Mutating a minibinder against a gamma-butyrobetaine hydroxylase-like domain

The starting design is a 65-residue minibinder built from beta strands. Its target is a gamma-butyrobetaine hydroxylase-like N-terminal domain-containing protein from Burkholderiaceae.

Target sequence, possibly one domain of the protein: MTPPTDITLDPSGRAMTLRWPDRETQRIDYARLRRDCPCAECRRIRRDGGSVPVQPDIALEHVEAAGYGIRLVFGDGHARGIYPWSYLAELAQA

Starting design: QYVFVIDVDRGELSANPPTDDPNVVVGEMTDPDGIVWRWEARRRPRADGSALFTIRFLRAADVAQ

A model of the two together, with the target as the first chain:
């Protein structure tokens, strides 16, 4: 899947806005990104029926581009999640 | 390199090398299909000392025309 047209990071809103060439603009709270982190650890927690622990006002500390998606580092120290573009697009639909 | 860092909490933007504009960093990334993308991360300072960041993505082939 191709990347979005752009990503906007709003420090006061604690949310990521993604504008796509062929779909509606989406806004995803940092807390949701952290809760739905697709790393193996977080997927295992959810698969086992648990909930990923998330501070409601969690900060997004770093964003790194990875070609097929972005790696996110959160204020709780979690840095394992690489979010493919297709995964980000699907998060807003759910 | 396709790695850059936006430090959202500190309102800082870094990549190697930096551009002529301290509020802009640019780079390239290659997706798994081998398509090269150019990205531009732009820092927009706000009055309260925080910053808004926008990362734009363009296909490198579309820019080369």
């Amino acid at each position: 899947m191709t990347p979005p047209t752009d990503i906007t990071l709003d420090p006061s809103g604690r949310a990521m806005t993604l504008r796509w060439p062929d779909r509606e603009t989406q806004r995803i709270d940092y807390a949701r990104l952290r809760r739905d982190c697709p790393c193996a650890e977080c997927r295992r927690i959810r698969r086992d029926g648990g909930s990923v622990p998330v501070q409601p006002d969690i900060a997004l500390e770093h964003v790194e581009a990875a070609g097929y998606g972005i790696r996110l580092v959160f204020g709780d120290g979690h840095a394992r999640g690489i979010y493919p573009w297709s995964y980000l697009a699907e998060l807003a639909q759910a | 390199q396709y790695v850059f860092v936006i430090d959202v909490d500190r309102g800082e933007l870094s990549a190697n090398p930096p551009t002529d504009d301290p509020n802009v960093v640019v780079g390239e990334m290659t997706d798994p299909d081998g398509i090269v993308w150019r990205w531009e991360a732009r820092r927009r300072p706000r009055a309260d000392g925080s910053a808004l960041f926008t990362i734009r993505f363009l296909r490198a082939a579309d820019v080369a025309q």

The binder's fifth strand pairs with a target strand, with backbone hydrogen bonds from binder Phe53, Ile55 and Phe57 to target Leu9, Ile7 and Thr5. Its first strand and the following loop lie against target Ala59, Leu60, His62 and Ala65, while binder Met29 rests on target Pro3, Gly67 and Trp85.

All structures and outcomes here are computed, and none has been tested by experiment. Each step mutates the parent, meaning the best design so far.

1. Q: Binder Thr30, in the third strand, only grazes target Gly67. Where does the Thr30 to Tyr variant land relative to the parent?

A: On par in predicted binding, so the parent stays. Tyrosine also just brushes Gly67, suggesting that the larger ring finds little to grip.

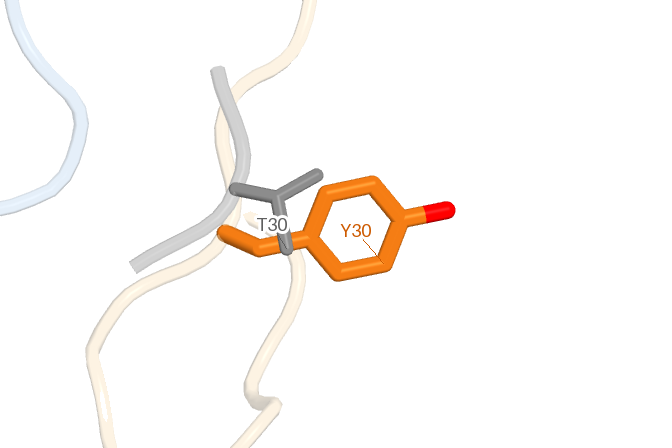
Thr30 to Tyr, with the old side chain gray and the new one orange; target residues, blue in close-ups, are too distant to appear here. The close-ups each come from a single predicted structure, whose polar contacts are dashed; the description keeps to bonds found in a majority of the models.

2. Q: Binder Val3, in the first strand, has no steady target contact, and Ile55 bonds to the backbone of target Ile7. What verdict would you give Val3 to Pro with Ile55 to Leu?

A: Neutral; predicted binding is flat, and neither is kept. Pro3 stays off the target and Leu55 retains the backbone bond, which probably explains the tolerance.

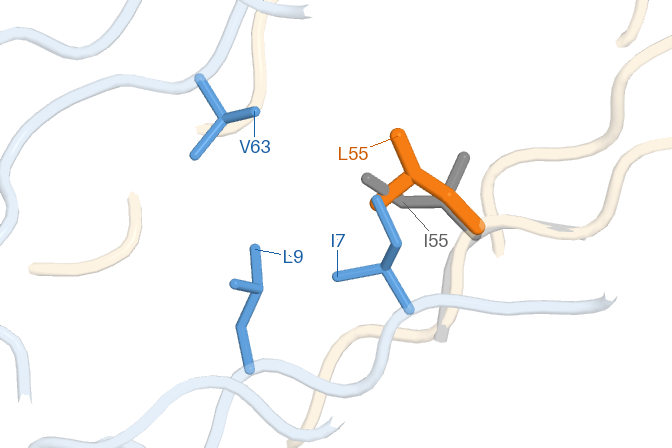
Ile55 to Leu, with target Ile7, Leu9 and Val63.

3. Q: In the loop after the binder's first strand, Val8 touches target Leu9 and Leu60, and Asp9 touches target Ala59. Does combining Val8 to Met with Asp9 to Asn gain or lose affinity?

A: It gains predicted affinity and becomes the parent. Met8 keeps valine's contacts, reaches target Pro11 and Glu61, and bonds to the Glu61 backbone. Asn9 also lies against Glu61, and binder Val3 and Phe4 form backbone bonds with target Ala65. Better strand pairing may help, as may removing a negative charge beside a glutamate, but neither mutation can be credited alone.

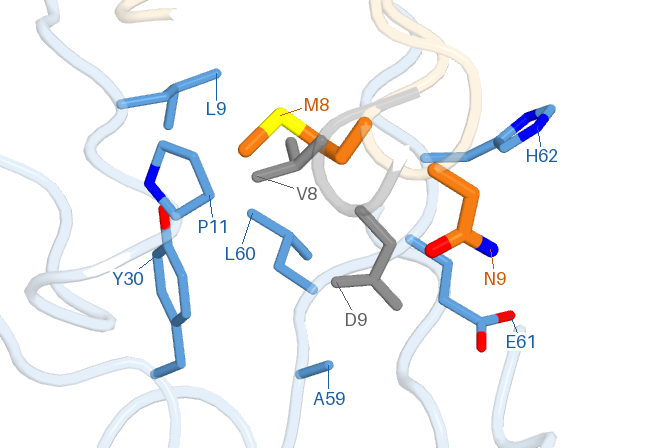
Val8 to Met and Asp9 to Asn, with target residues including Leu9, Pro11, Ala59, Leu60 and Glu61.

4. Q: Binder Leu52, in the fifth strand, covers target Thr8 and Asp10, while Ile55 bonds to and packs against target Ile7. Is Leu52 to Ile with Ile55 to His worth making?

A: Probably not; binding is predicted to fall sharply, and the parent stays. Ile52 only skims target Thr8 and Leu9, while His55 keeps the Ile7 contacts. Looser packing at 52, a polar ring in nonpolar surroundings at 55, or both could be responsible.

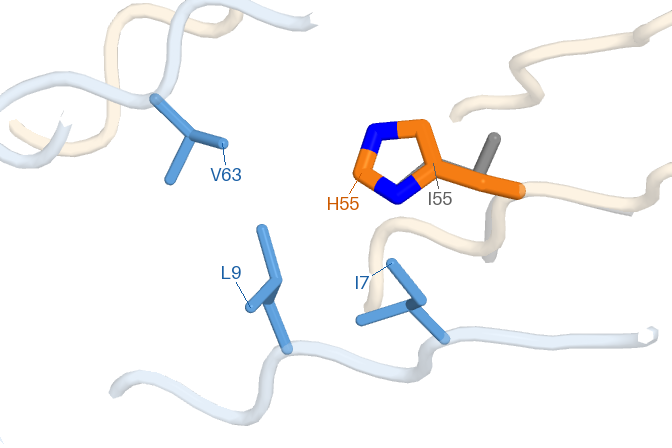
Ile55 to His, with target Ile7, Leu9 and Val63.

5. Q: Binder Val24, in the third strand, and Leu58, in the fifth, make no lasting target contact. Where does Val24 to Tyr with Leu58 to Arg land?

A: Above the parent in predicted binding, so both are carried forward. Neither new side chain engages the target. Binder Ile6 gains a contact with target Leu9 and binder Phe53 stops packing there, but the contacts do not explain the improvement.

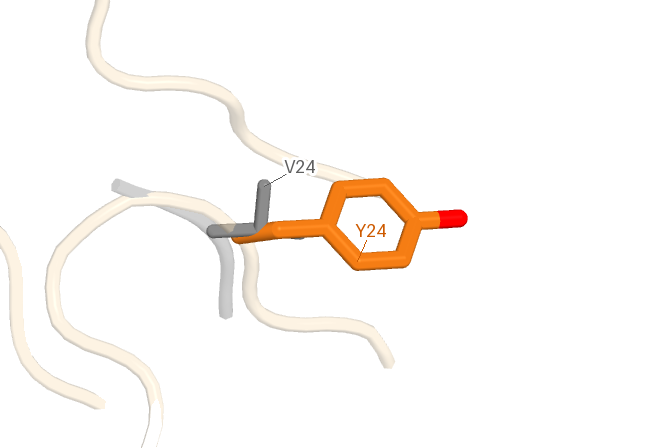
Val24 to Tyr, with no target residue near enough to draw.

6. Q: Binder Met8 touches target Leu9, Pro11, Leu60 and Glu61, and Ile55 sits against target Ile7. What is your verdict on Met8 to Val with Ile55 to Leu?

A: Unfavourable; computed binding goes far down, and both are dropped. Val8 misses target Leu9 and Pro11, and binder Val3 and Phe4 lose their backbone bonds to target Ala65. Leu55 preserves the Ile7 contacts. Its tolerance in step 2 points toward valine and weaker first-strand pairing as the cause, though that step has a different parent.

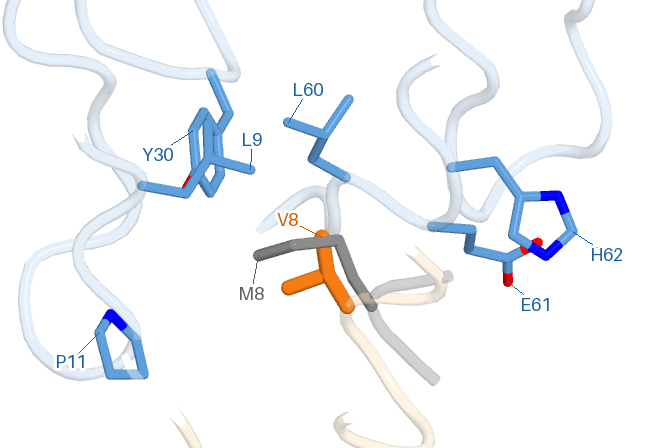
Met8 to Val, with target residues including Leu9, Pro11, Leu60 and Glu61.

7. Q: Binder Phe4 pairs with target Ala65. Binder Arg46, in the fourth strand, forms a salt bridge with target Asp10 and a hydrogen bond with target Ser12. Does Phe4 to Pro with Arg46 to Pro gain or lose affinity?

A: It loses predicted affinity, so the parent stays. Pro4 holds on to Ala65, but binder Val3 loses its backbone bond there, and Pro46 makes no steady contact. Proline lacks a backbone NH and often disturbs strands, so either mutation could contribute, as could the missing arginine contacts.

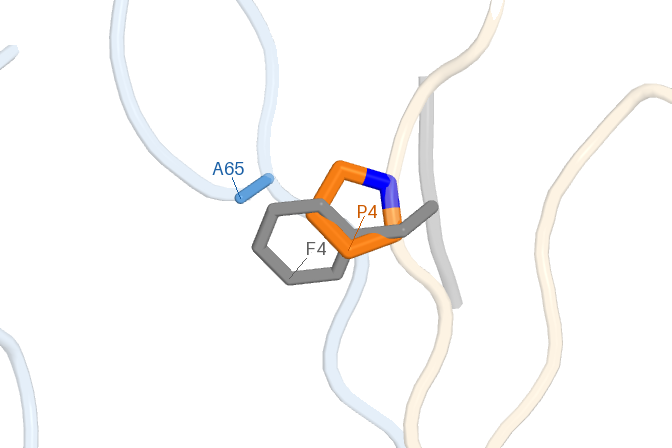
Phe4 to Pro, with target Ala65.

8. Q: Binder Met8 spans target Leu9, Pro11, Leu60 and Glu61, bonding to the backbone of the last. Is Met8 to Pro worth making?

A: Not for binding; little change is expected, and methionine stays. Pro8 touches target Leu60, Glu61 and Val63, giving up the other contacts and the backbone bond. Binder Arg46 also loses its salt bridge. New contacts from binder Tyr2 and Asp7 to target Glu64 and His62 may compensate. Unlike the step 6 variant, this one preserves pairing with target Ala65, which may matter more than methionine's reach.

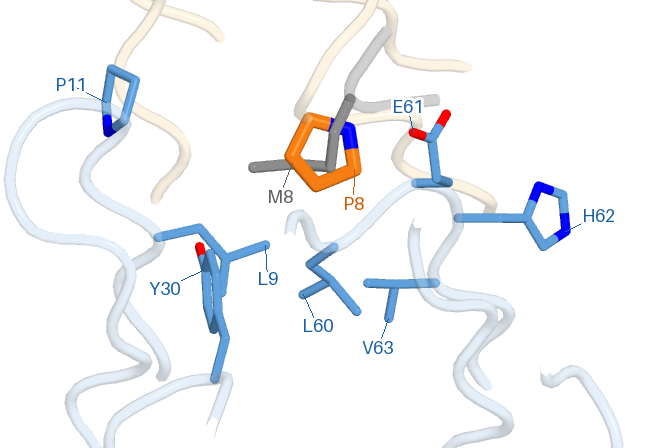
Met8 to Pro, with target residues including Leu9, Pro11, Leu60, Glu61 and Val63.

9. Q: Binder Arg46 engages target Asp10 and Ser12, while Phe57 nestles among target Pro3, Pro4, Ile7 and Trp85. Where does Arg46 to Ser with Phe57 to Val land?

A: Below the parent in predicted binding, so neither is kept. Ser46 has no steady contact, Val57 misses target Pro4 and Ile7, and the backbone bonds to target Ala65 disappear. Valine plausibly underfills the hydrophobic patch, although its effect cannot be separated from serine's.

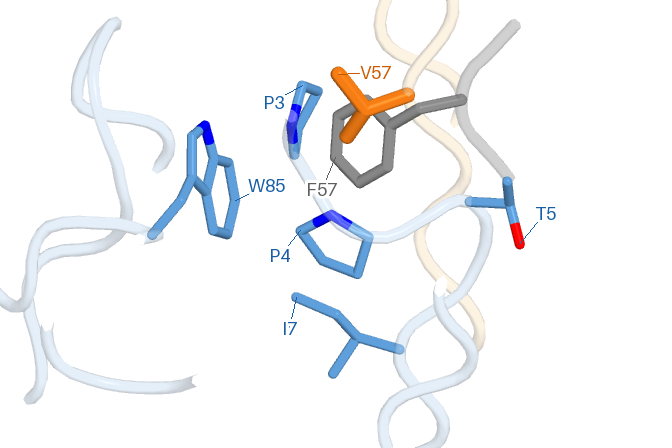
Phe57 to Val, with target Pro3, Pro4, Thr5, Ile7 and Trp85.

10. Q: Binder Gly11, in the second strand, has no stable contact with the target. What verdict would you give Gly11 to Leu?

A: Favourable; predicted binding goes up, and this becomes the parent. Leu11 settles against target Pro11, as does binder Phe53, and binder Tyr2 meets target Glu64. Leucine probably helps by covering a nonpolar ring that glycine has no side chain to reach.

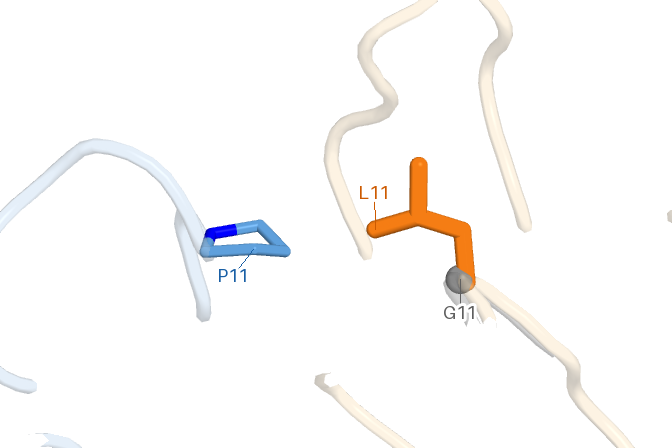
Gly11 to Leu, with target Pro11.

11. Q: Binder Asn9 rests against target Glu61. Does Asn9 to His gain or lose affinity?

A: Neither; predicted affinity is conserved, and asparagine stays. Histidine makes only glancing contact with Glu61, suggesting that close packing here contributes little.

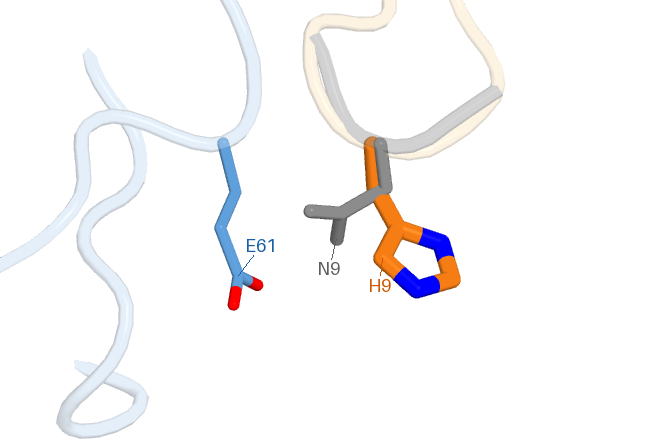
Asn9 to His, with target Glu61.

12. Q: Binder Asn9 touches target Glu61, while Phe57 covers target Pro3, Pro4, Ile7 and Trp85 and bonds to the Thr5 backbone. Is Asn9 to Asp with Phe57 to Pro worth making?

A: Probably not; binding is predicted to fall, and the parent stays. Pro57 loses the Ile7 contact and the Thr5 bond, while Asp9 scarcely meets Glu61. The missing aromatic ring and backbone NH could each hurt, as could repulsion between the acidic side chains.

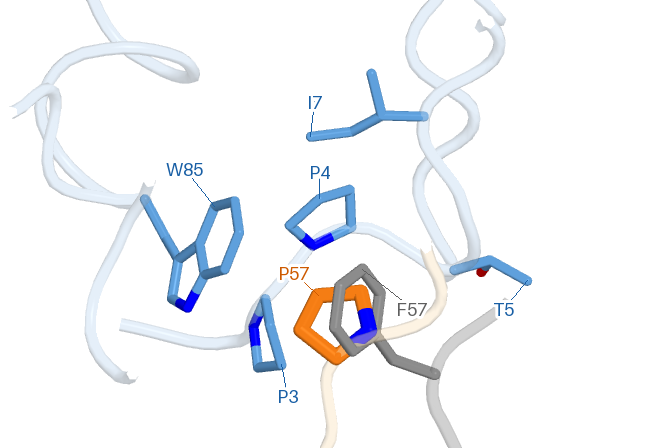
Phe57 to Pro, with target Pro3, Pro4, Thr5, Ile7 and Trp85.

13. Q: Binder Asn9 contacts target Glu61, and Ile55 contacts target Ile7 through both backbone and side chain. Where does Asn9 to His with Ile55 to Phe land?

A: Far below the parent in predicted binding, so both are dropped. His9 again grazes Glu61 and is neutral alone in step 11, which implicates Phe55. The ring keeps the Ile7 contacts and reaches target Ile70 and Trp85, but binder Phe57 loses target Ile7 and binder Met29 loses target Pro3. The added bulk probably crowds its neighbours.

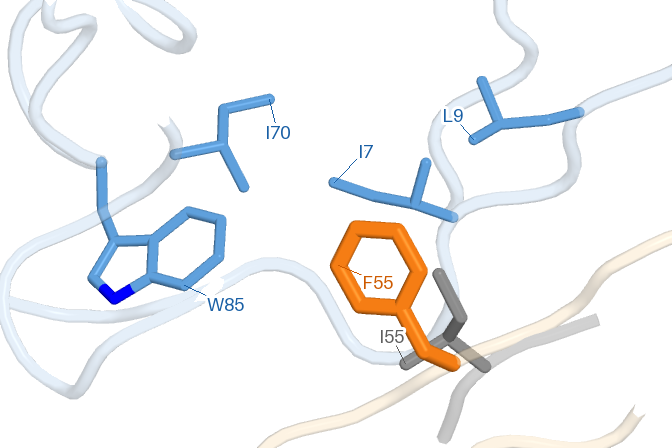
Ile55 to Phe, with target Ile7, Leu9, Ile70 and Trp85.

14. Q: Binder Val3 now pairs with target Ala65, and Leu52 lies over target Thr8 and Asp10. What is your verdict on Val3 to Pro with Leu52 to Thr?

A: Unfavourable; modelled binding drops steeply, and the parent stays. Pro3 hardly reaches Ala65, the backbone bonds there are lost, and Thr52 retains only Asp10. Proline may cost more than in step 2 because there is now pairing to break. Threonine may also fit poorly, since it branches next to the backbone like the isoleucine of step 4.

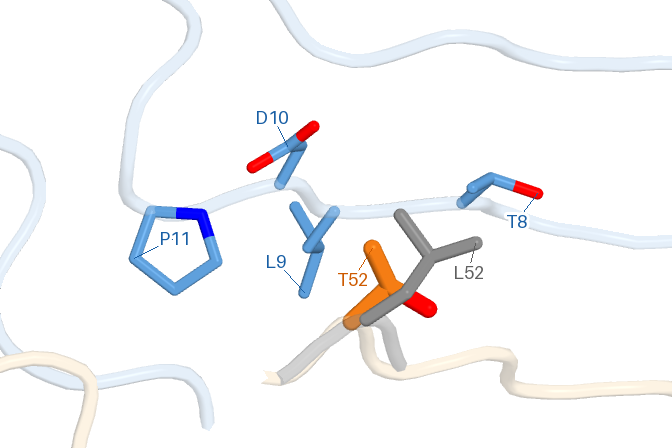
Leu52 to Thr, with target Thr8, Leu9, Asp10 and Pro11.

15. Q: Binder Val5, in the first strand, touches target His62 and Glu64, and Leu52 touches target Thr8 and Asp10. Does Val5 to Trp with Leu52 to Gln gain or lose affinity?

A: Neither; computed affinity is about the same, and the parent stays. Trp5 keeps valine's partners, while Gln52 packs against Thr8 and hydrogen-bonds to Asp10. Binder Leu11 and Phe53 leave target Pro11, perhaps offset by new contacts from binder Tyr2. Position 52 seems to accept a polar side chain that reaches both partners.

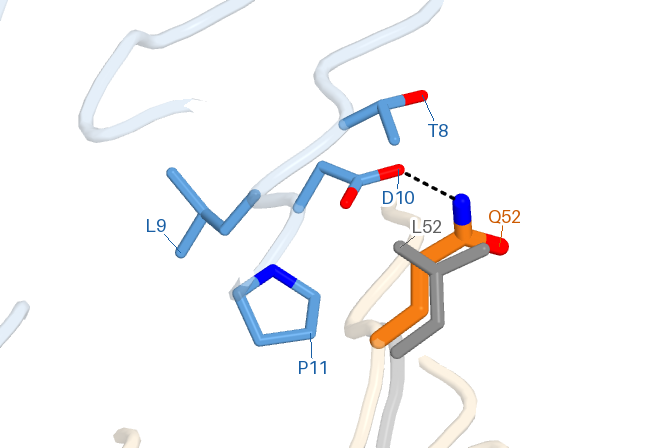
Leu52 to Gln, with target Thr8, Leu9, Asp10 and Pro11.

16. Q: Binder Phe57 lies among target Pro3, Pro4, Ile7 and Trp85 and pairs with target Thr5. Is Phe57 to His worth making?

A: Probably not; a large fall in binding is predicted, and phenylalanine stays. His57 keeps the Thr5 bond and adds one to the Pro4 backbone, but packs only against Pro3 and Trp85. Binder Met29 also loses target Trp85. The new hydrogen bond apparently cannot make up for a smaller, more polar ring on this hydrophobic patch.

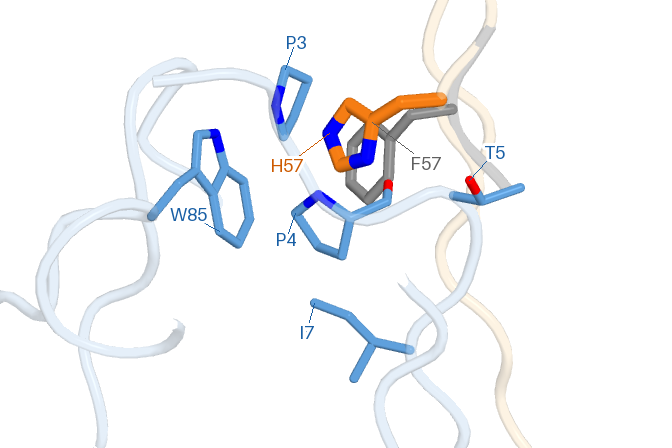
Phe57 to His, with target Pro3, Pro4, Thr5, Ile7 and Trp85.

The best design overall comes from step 10 and is predicted to bind far better than the start, with a confidently modelled interface. It carries Val8 to Met, Asp9 to Asn, Gly11 to Leu, Val24 to Tyr and Leu58 to Arg.

Final design: QYVFVIDMNRLELSANPPTDDPNYVVGEMTDPDGIVWRWEARRRPRADGSALFTIRFRRAADVAQ

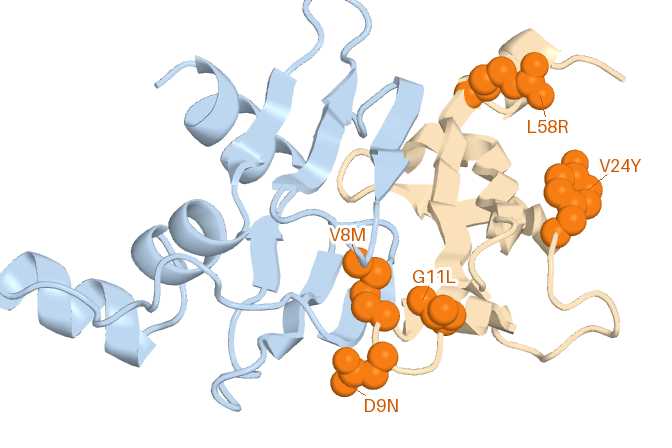
The final complex, with the target pale blue, the binder pale orange and the side chains that differ from the start as orange spheres.

The predictions favour a binder that pairs with the target along two strands: binder positions 53, 55 and 57 with target Leu9, Ile7 and Thr5, and binder positions 3, 4, 6 and 8 with target Ala65, Val63 and Glu61.

Among binder side chains, they favour a large nonpolar ring, phenylalanine, at 57, a medium aliphatic residue such as isoleucine at 55, and leucine at 11 to cover target Pro11. Position 52 appears to suit leucine or glutamine, which span target Thr8 and Asp10. Methionine or proline serves at 8, and asparagine or histidine at 9. Binder Tyr24 and Arg58 are favoured as a pair, for no evident reason at the interface.

The clearest things to avoid are histidine at 57 and phenylalanine at 55. With less certainty, because the evidence comes from paired mutations, the predictions also disfavour small residues at 57, histidine at 55, isoleucine or threonine at 52, valine at 8, aspartate at 9, replacing Arg46, and proline where the first strand pairs with the target.